Interviewer: The target is a GOLD domain-containing protein from Pontibacter: MIRIFCLLALIALSTSSCSKEDSEPPAQERPAPTVRVEAPATAQLGETVSIEVYFQVNGGCGQFGSFDVSTTGKETTMRVVAKYKGTICTDDLPIRKATYTFRPTEAGTYTFRFRSTPQVGFIVTTIQVEAS

The starting binder is a nanobody: EVQLVESGGGLVKPGGSLRLSCAASGFTFSRYEMAWFRQAPGKEREFVSAIDSGGYTYYADSVKGRFTISRDNAKNSLYLQMNSLRAEDTAVYYCAARPPSGNGPDDYYWGQGTLVTVSS

Predicted complex (target, then binder):
Amino acid sequence: MIRIFCLLALIALSTSSCSKEDSEPPAQERPAPTVRVEAPATAQLGETVSIEVYFQVNGGCGQFGSFDVSTTGKETTMRVVAKYKGTICTDDLPIRKATYTFRPTEAGTYTFRFRSTPQVGFIVTTIQVEAS
Amino acid sequence: EVQLVESGGGLVKPGGSLRLSCAASGFTFSRYEMAWFRQAPGKEREFVSAIDSGGYTYYADSVKGRFTISRDNAKNSLYLQMNSLRAEDTAVYYCAARPPSGNGPDDYYWGQGTLVTVSS
């Protein structure tokens, strides 16, 4: 004589409907770590300066979205915000490139801080802006 | 002077949960990046999670989906909710704070740590 314990799971399985997501979600935006930058060491006052920003995305559907930028004086801190769209994406960590431009109105040392991973912190570069 | 005081560590069984707290003083809390690191015996200190001044969160791969970092700027407090704990989560957990002028891992201020032991 074996006693069988049926665990009566008190299940609120009173709903047989699963939540269905029949809407397509909007493109997701996520910060992407900067892994490298290319910038000139010097520039002239009033010159448009270009900085090439290399960032890593999570999967092939990640693309550049925007720079999230904060500037105080001659110090600029920024991060890349990537957009994720699509239904078929590679499962890799591609490196993308975007260009940041600015036009200095004062001479001096400009510092740019690009957000990377927390372990790295920021990738920092400086540009000496010369007065003519 | 920067002060970081961790609490909430203890002994917990595998699969259990703990919530760590870090009380901060001596700086403008809302402007700092806050983080948790941990150090197991005989190992180097390793990154666990971070939350920046804008509220964006970061997680080490080993804790994603199990740990949740949060901050309460009104209470100058940082939290780490740890769920589904495993033996390998056993470590001293450190609260860390990096000023807005800081650039890298050497610019963190550190608490004294709180011990988390996950054992049967």

Where do they meet, numbering each chain sequentially?

Designer: On target strands carrying Arg79, Arg113, Arg115 and Phe122, and a loop around Pro118. Binder Glu33 forms a salt bridge with target Arg115, while framework Phe47 rests against target Pro118 and Gln119. Structures and binding changes alike reflect a model's assessment of each interface, not measurement.

Interviewer: What does N103I do?

Designer: In CDR3, Asn103 hydrogen-bonds to target Arg113, pairs backbones with Phe122 and touches Val124. The mutation is predicted to weaken binding. No reliable pose emerges, but isoleucine may be too nonpolar and branched for this spot.

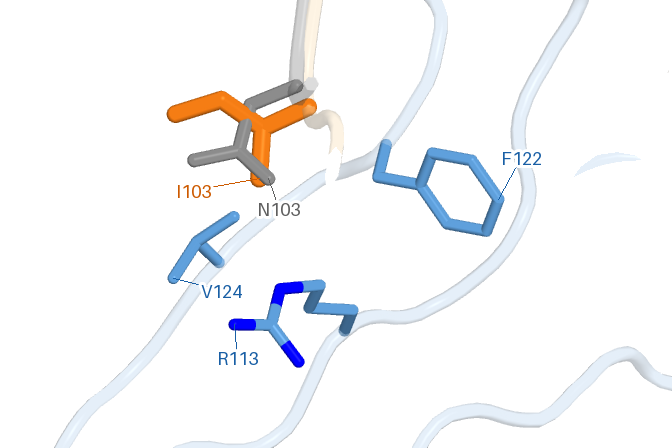
N103I, with the old side chain gray, the new one orange, and target Arg113, Phe122 and Val124 blue. Here and below, any dashes link polar atoms that lie close in one sampled model; only those that persist from model to model count as bonds in the text.

Interviewer: And R98G/P105Y?

Designer: Binder Arg98 sits near the like-charged target Arg115, and Pro105 grazes target Gln119 and Val120. Computed binding goes down sharply. The pose is uncertain, though altering both a glycine and a proline position could reshape CDR3.

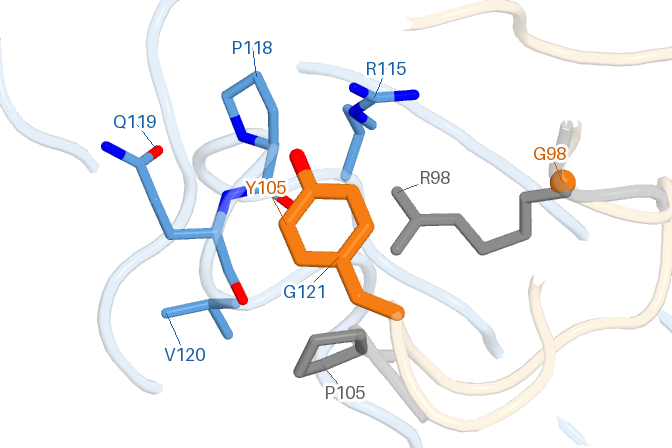
R98G/P105Y laid onto the earlier pose, near target Arg115, Gln119 and Val120.

Interviewer: What about Y58F/N103H?

Designer: In CDR2, Tyr58 lies against target Arg115 and Pro118, while binder Asn103 holds its hydrogen bonds. The variant underperforms badly in silico. Without a dependable structure, I can't divide the blame.

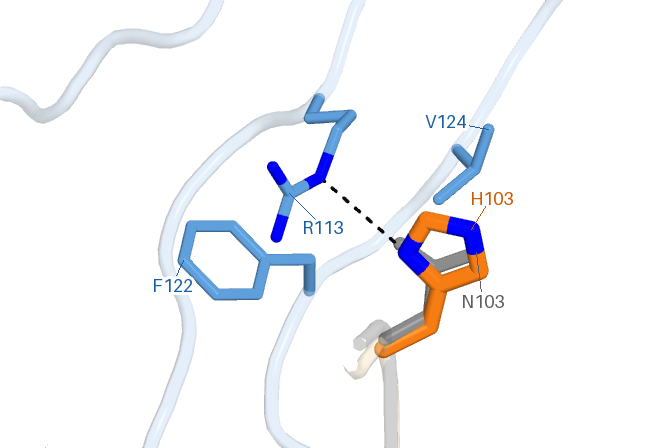
N103H beside target Arg113, Phe122 and Val124.

Interviewer: How does Y56K/Y58M fare?

Designer: These tyrosines cover target Pro31, Arg115 and Pro118. Replacing both is expected to hurt greatly. The new contacts are unresolved, but losing rings against prolines and adding positive charge near arginines could both contribute.

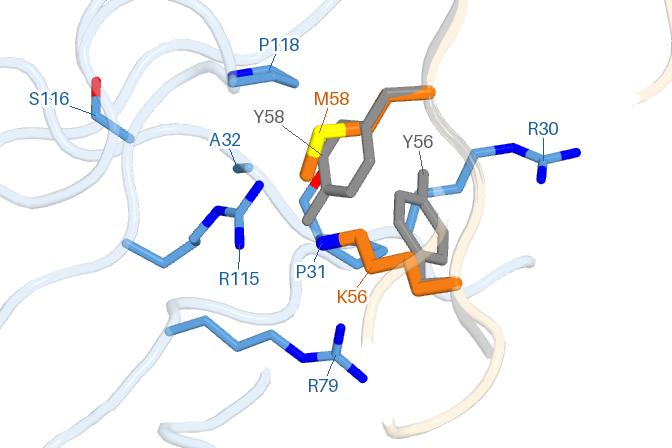
Y56K/Y58M laid onto the earlier pose, near target Pro31, Arg115 and Pro118.

Interviewer: And G102Y/N103F?

Designer: Binder Gly102 hydrogen-bonds through its backbone to target Arg113, which Asn103 also engages. The pair is computed to be unfavorable. No convincing pose results; perhaps two rings crowd this turn.

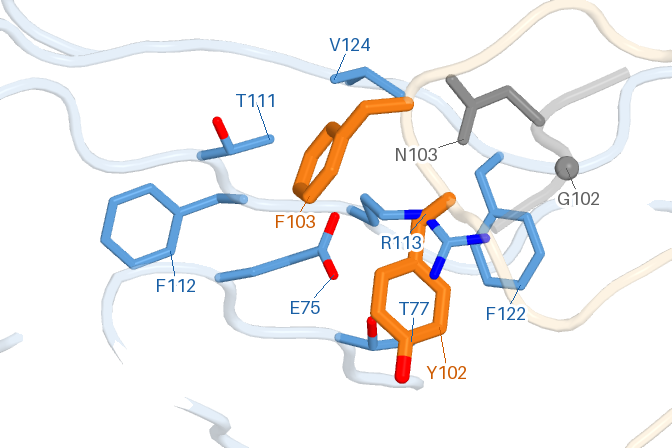
G102Y/N103F laid onto the earlier pose, near target Arg113, Phe122 and Val124.

Interviewer: What happens with D52E/N103M?

Designer: Binder Asp52 forms a salt bridge with target Arg79, and Asn103 meets target Arg113, Phe122 and Val124. Computed binding goes down, with no trustworthy pose. Losing the asparagine is a plausible cause.

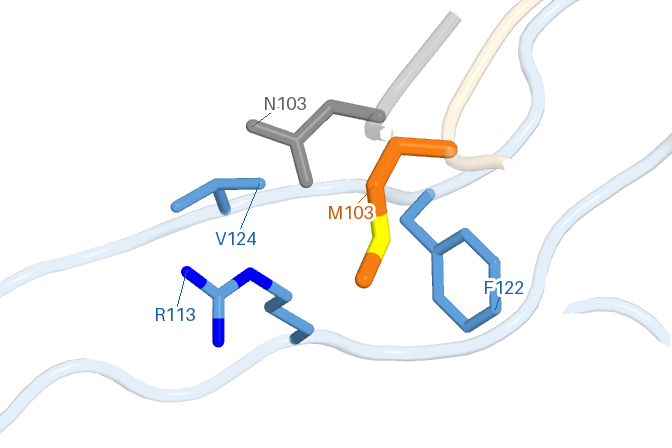
N103M beside target Arg113, Phe122 and Val124.

Interviewer: And D52E alone, lengthening that partner of Arg79?

Designer: Predicted binding is about unchanged, so the start remains the current lead. Glu52 reaches both target Arg79 and Arg115, while CDR3 contacts shift and Asn103 loses its bond to target Arg113. These effects may cancel. The result also points to N103M as the previous variant's problem.

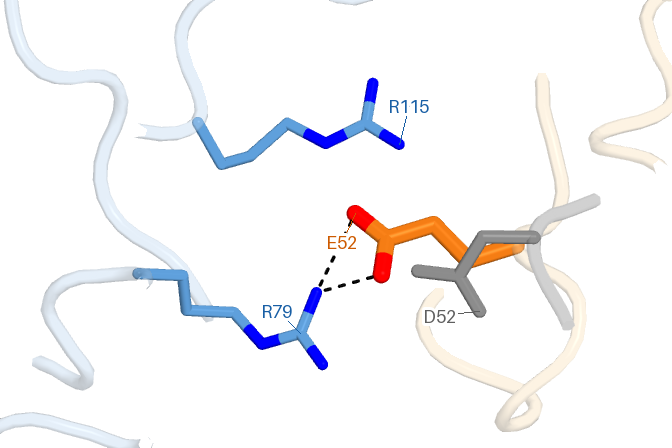
D52E with target Arg79 and Arg115.

Interviewer: What about G102S/N103P?

Designer: Both original residues hydrogen-bond to target Arg113. This variant is predicted to weaken binding severely. Its placement is unclear, but proline lacks a backbone NH and restricts the turn, which could disrupt pairing with target Phe122.

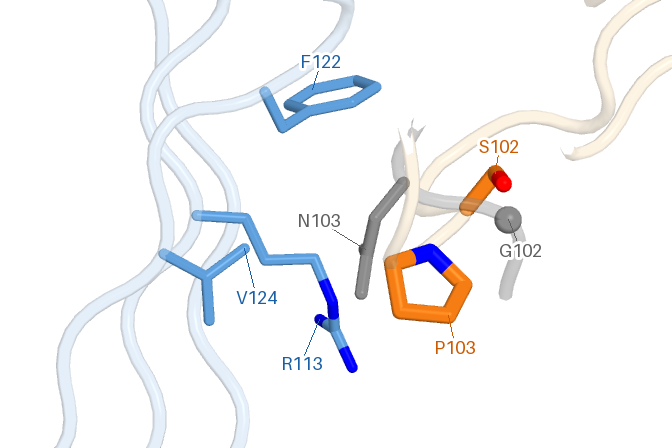
G102S/N103P beside target Arg113, Phe122 and Val124.

Interviewer: And Y58W?

Designer: That replaces the tyrosine against target Arg115 and Pro118. It outperforms the start in silico and becomes the current lead. Trp58 spans target Pro31, Pro33 and Pro118, so its broader ring probably covers these nonpolar residues better.

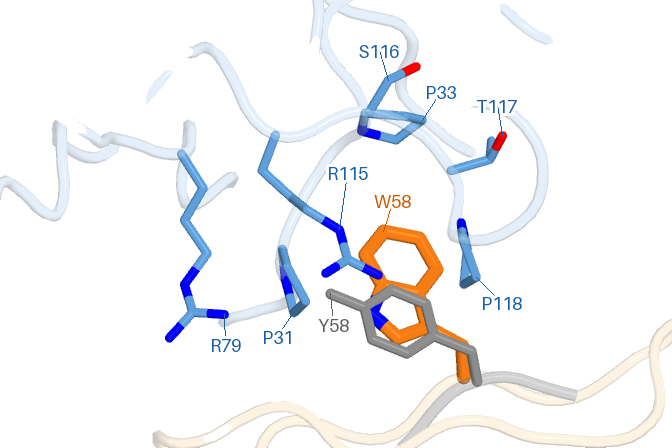
Y58W among target Pro31, Pro33, Arg115 and Pro118.

Interviewer: On that background, what does D52T/R98S do?

Designer: Binder Asp52 pairs with target Arg79, and Arg98, though near target Arg115, now hydrogen-bonds to the Pro118 backbone. The change is computed to be strongly unfavorable. There is no reliable pose; losing either interaction might matter.

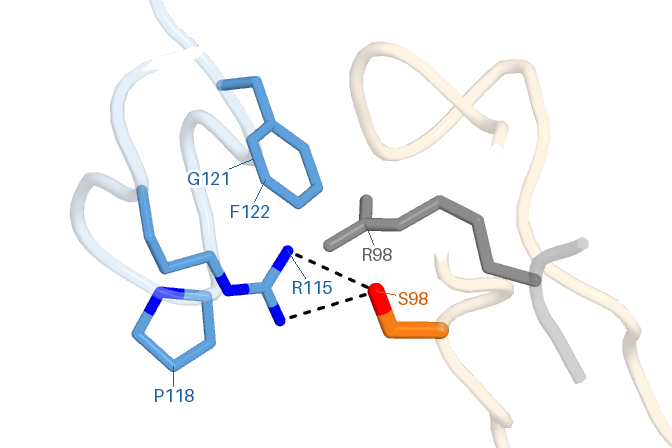
R98S near target Arg115 and Pro118.

Interviewer: How about R31T/D52E?

Designer: In CDR1, Arg31 has no steady target contact, while Asp52 has its bridge to target Arg79. Computed binding goes up, and both mutations join the current lead. Glu52 bridges target Arg79 and Arg115, Trp58 gains target Thr117, and Asn103 shifts onto target Phe122, away from Arg113 and Val124. Removing a positive charge may suit this arginine-rich site, or glutamate may work better beside Trp58. No variant separates those explanations.

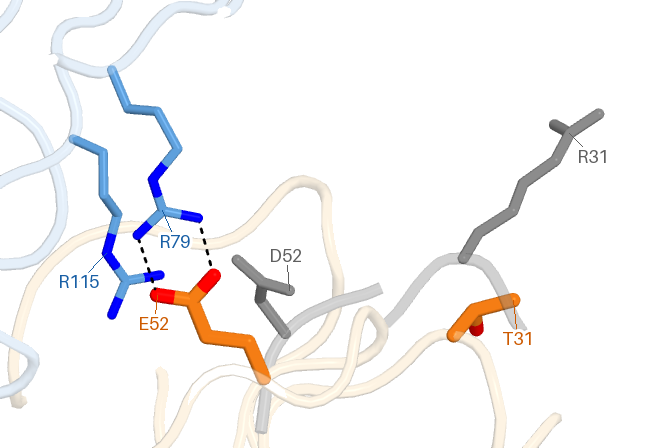
R31T/D52E with target Arg79 and Arg115.

Interviewer: And A50F/Y108I?

Designer: Binder Ala50 touches target Pro118, and Tyr108 hydrogen-bonds to that proline's backbone. The pair is expected to hurt considerably. Phe50 still meets the proline, but Ile108 makes no steady contact, and binder Trp58 and Pro100 lose target Thr117 and Arg113, respectively. The added bulk may displace neighbors, though neither mutation is isolated.

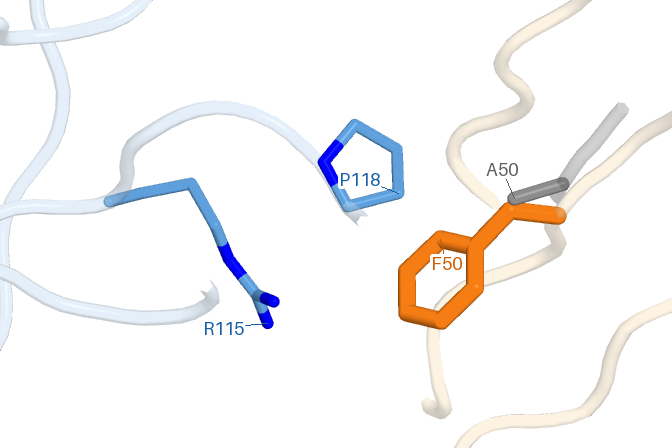
A50F near target Arg115 and Pro118.

Interviewer: What does E52Y/G102L do?

Designer: Binder Glu52 bridges two target arginines, and Gly102 now only brushes target Arg113 and Phe122. The variant underperforms by a wide margin in silico. With the pose uncertain, lost charge pairing and a crowded turn are only possibilities.

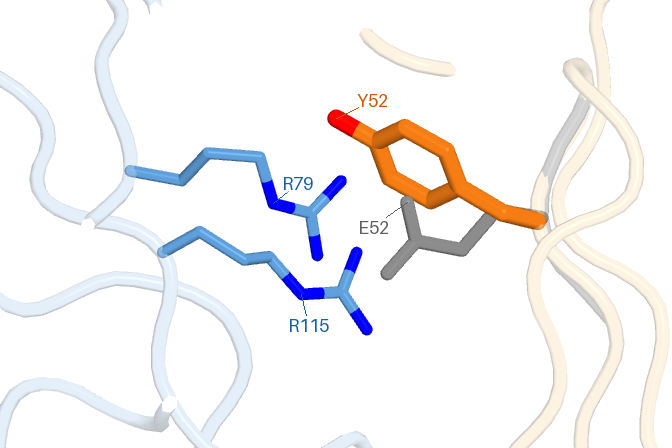
E52Y laid onto the earlier pose, near target Arg79 and Arg115.

Interviewer: And G102S/N103S?

Designer: Beside that glycine, binder Asn103 rests on target Phe122 and hydrogen-bonds to its backbone. Computed binding drops steeply. Ser102 has no steady contact, and Ser103 only skims target Arg113 and Phe122. Binder Tyr56 gains target Arg30, but binder Glu52, Arg98 and Pro100 each lose a polar contact, suggesting this turn helps position the wider interface.

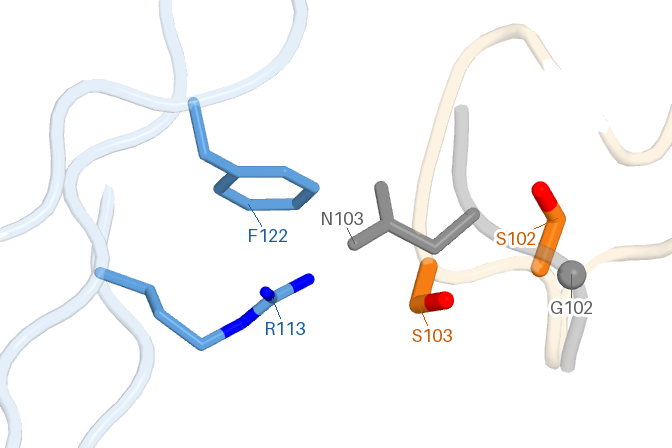
G102S/N103S near target Arg113 and Phe122, with the old binder laid onto the new pose.

Interviewer: What about G104S/Y108L?

Designer: Binder Gly104 pairs backbones with target Val120, and Tyr108 bonds to the target's Pro118 backbone. The variant is predicted to strengthen binding and becomes the current lead. Both bonds disappear: Ser104 merely grazes Val120, and Leu108 has no steady contact. However, Asn103 regains its bond to target Arg113, backbone pairing with Phe122 and contact with Val124. CDR3 may sit better, though the contacts don't fully explain the gain.

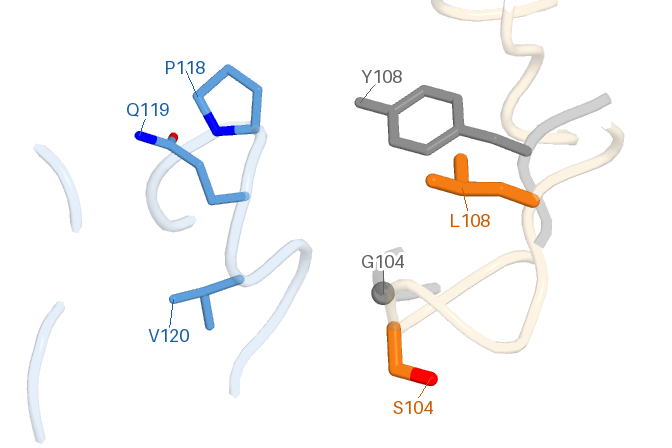
G104S/Y108L beside target Pro118, Gln119 and Val120.

Interviewer: Which design ranks highest overall?

Designer: The one carrying R31T/D52E/Y58W/G104S/Y108L, which far outperforms the start in silico and has a confidently predicted interface: EVQLVESGGGLVKPGGSLRLSCAASGFTFSTYEMAWFRQAPGKEREFVSAIESGGYTWYADSVKGRFTISRDNAKNSLYLQMNSLRAEDTAVYYCAARPPSGNSPDDLYWGQGTLVTVSS

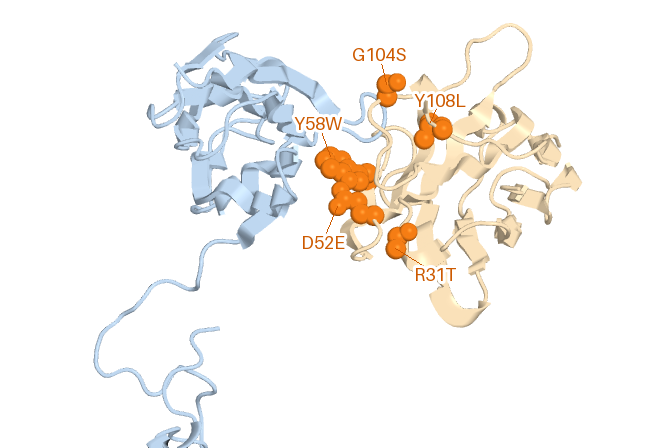
The final complex, with the target pale blue, the binder pale orange and side chains differing from the start as orange spheres.

Interviewer: So what does this target want from a binder?

Designer: The predictions favor acidic residues at binder positions 33 and 52, facing target Arg115 and Arg79. They favor aromatics against the target's prolines, with Phe47, Tyr56 and especially Trp58, alongside a small Ala50. In CDR3, they favor keeping Arg98 for the target's Pro118 backbone, Pro100 and Gly102 for backbone bonds to Arg113, and Asn103 against Arg113, Phe122 and Val124.

They argue against replacing binder Asn103, since every such variant underperforms. Removing Arg98 or the acid at 52, or enlarging positions 50 or 102, also looks risky, though that evidence comes only from paired mutations.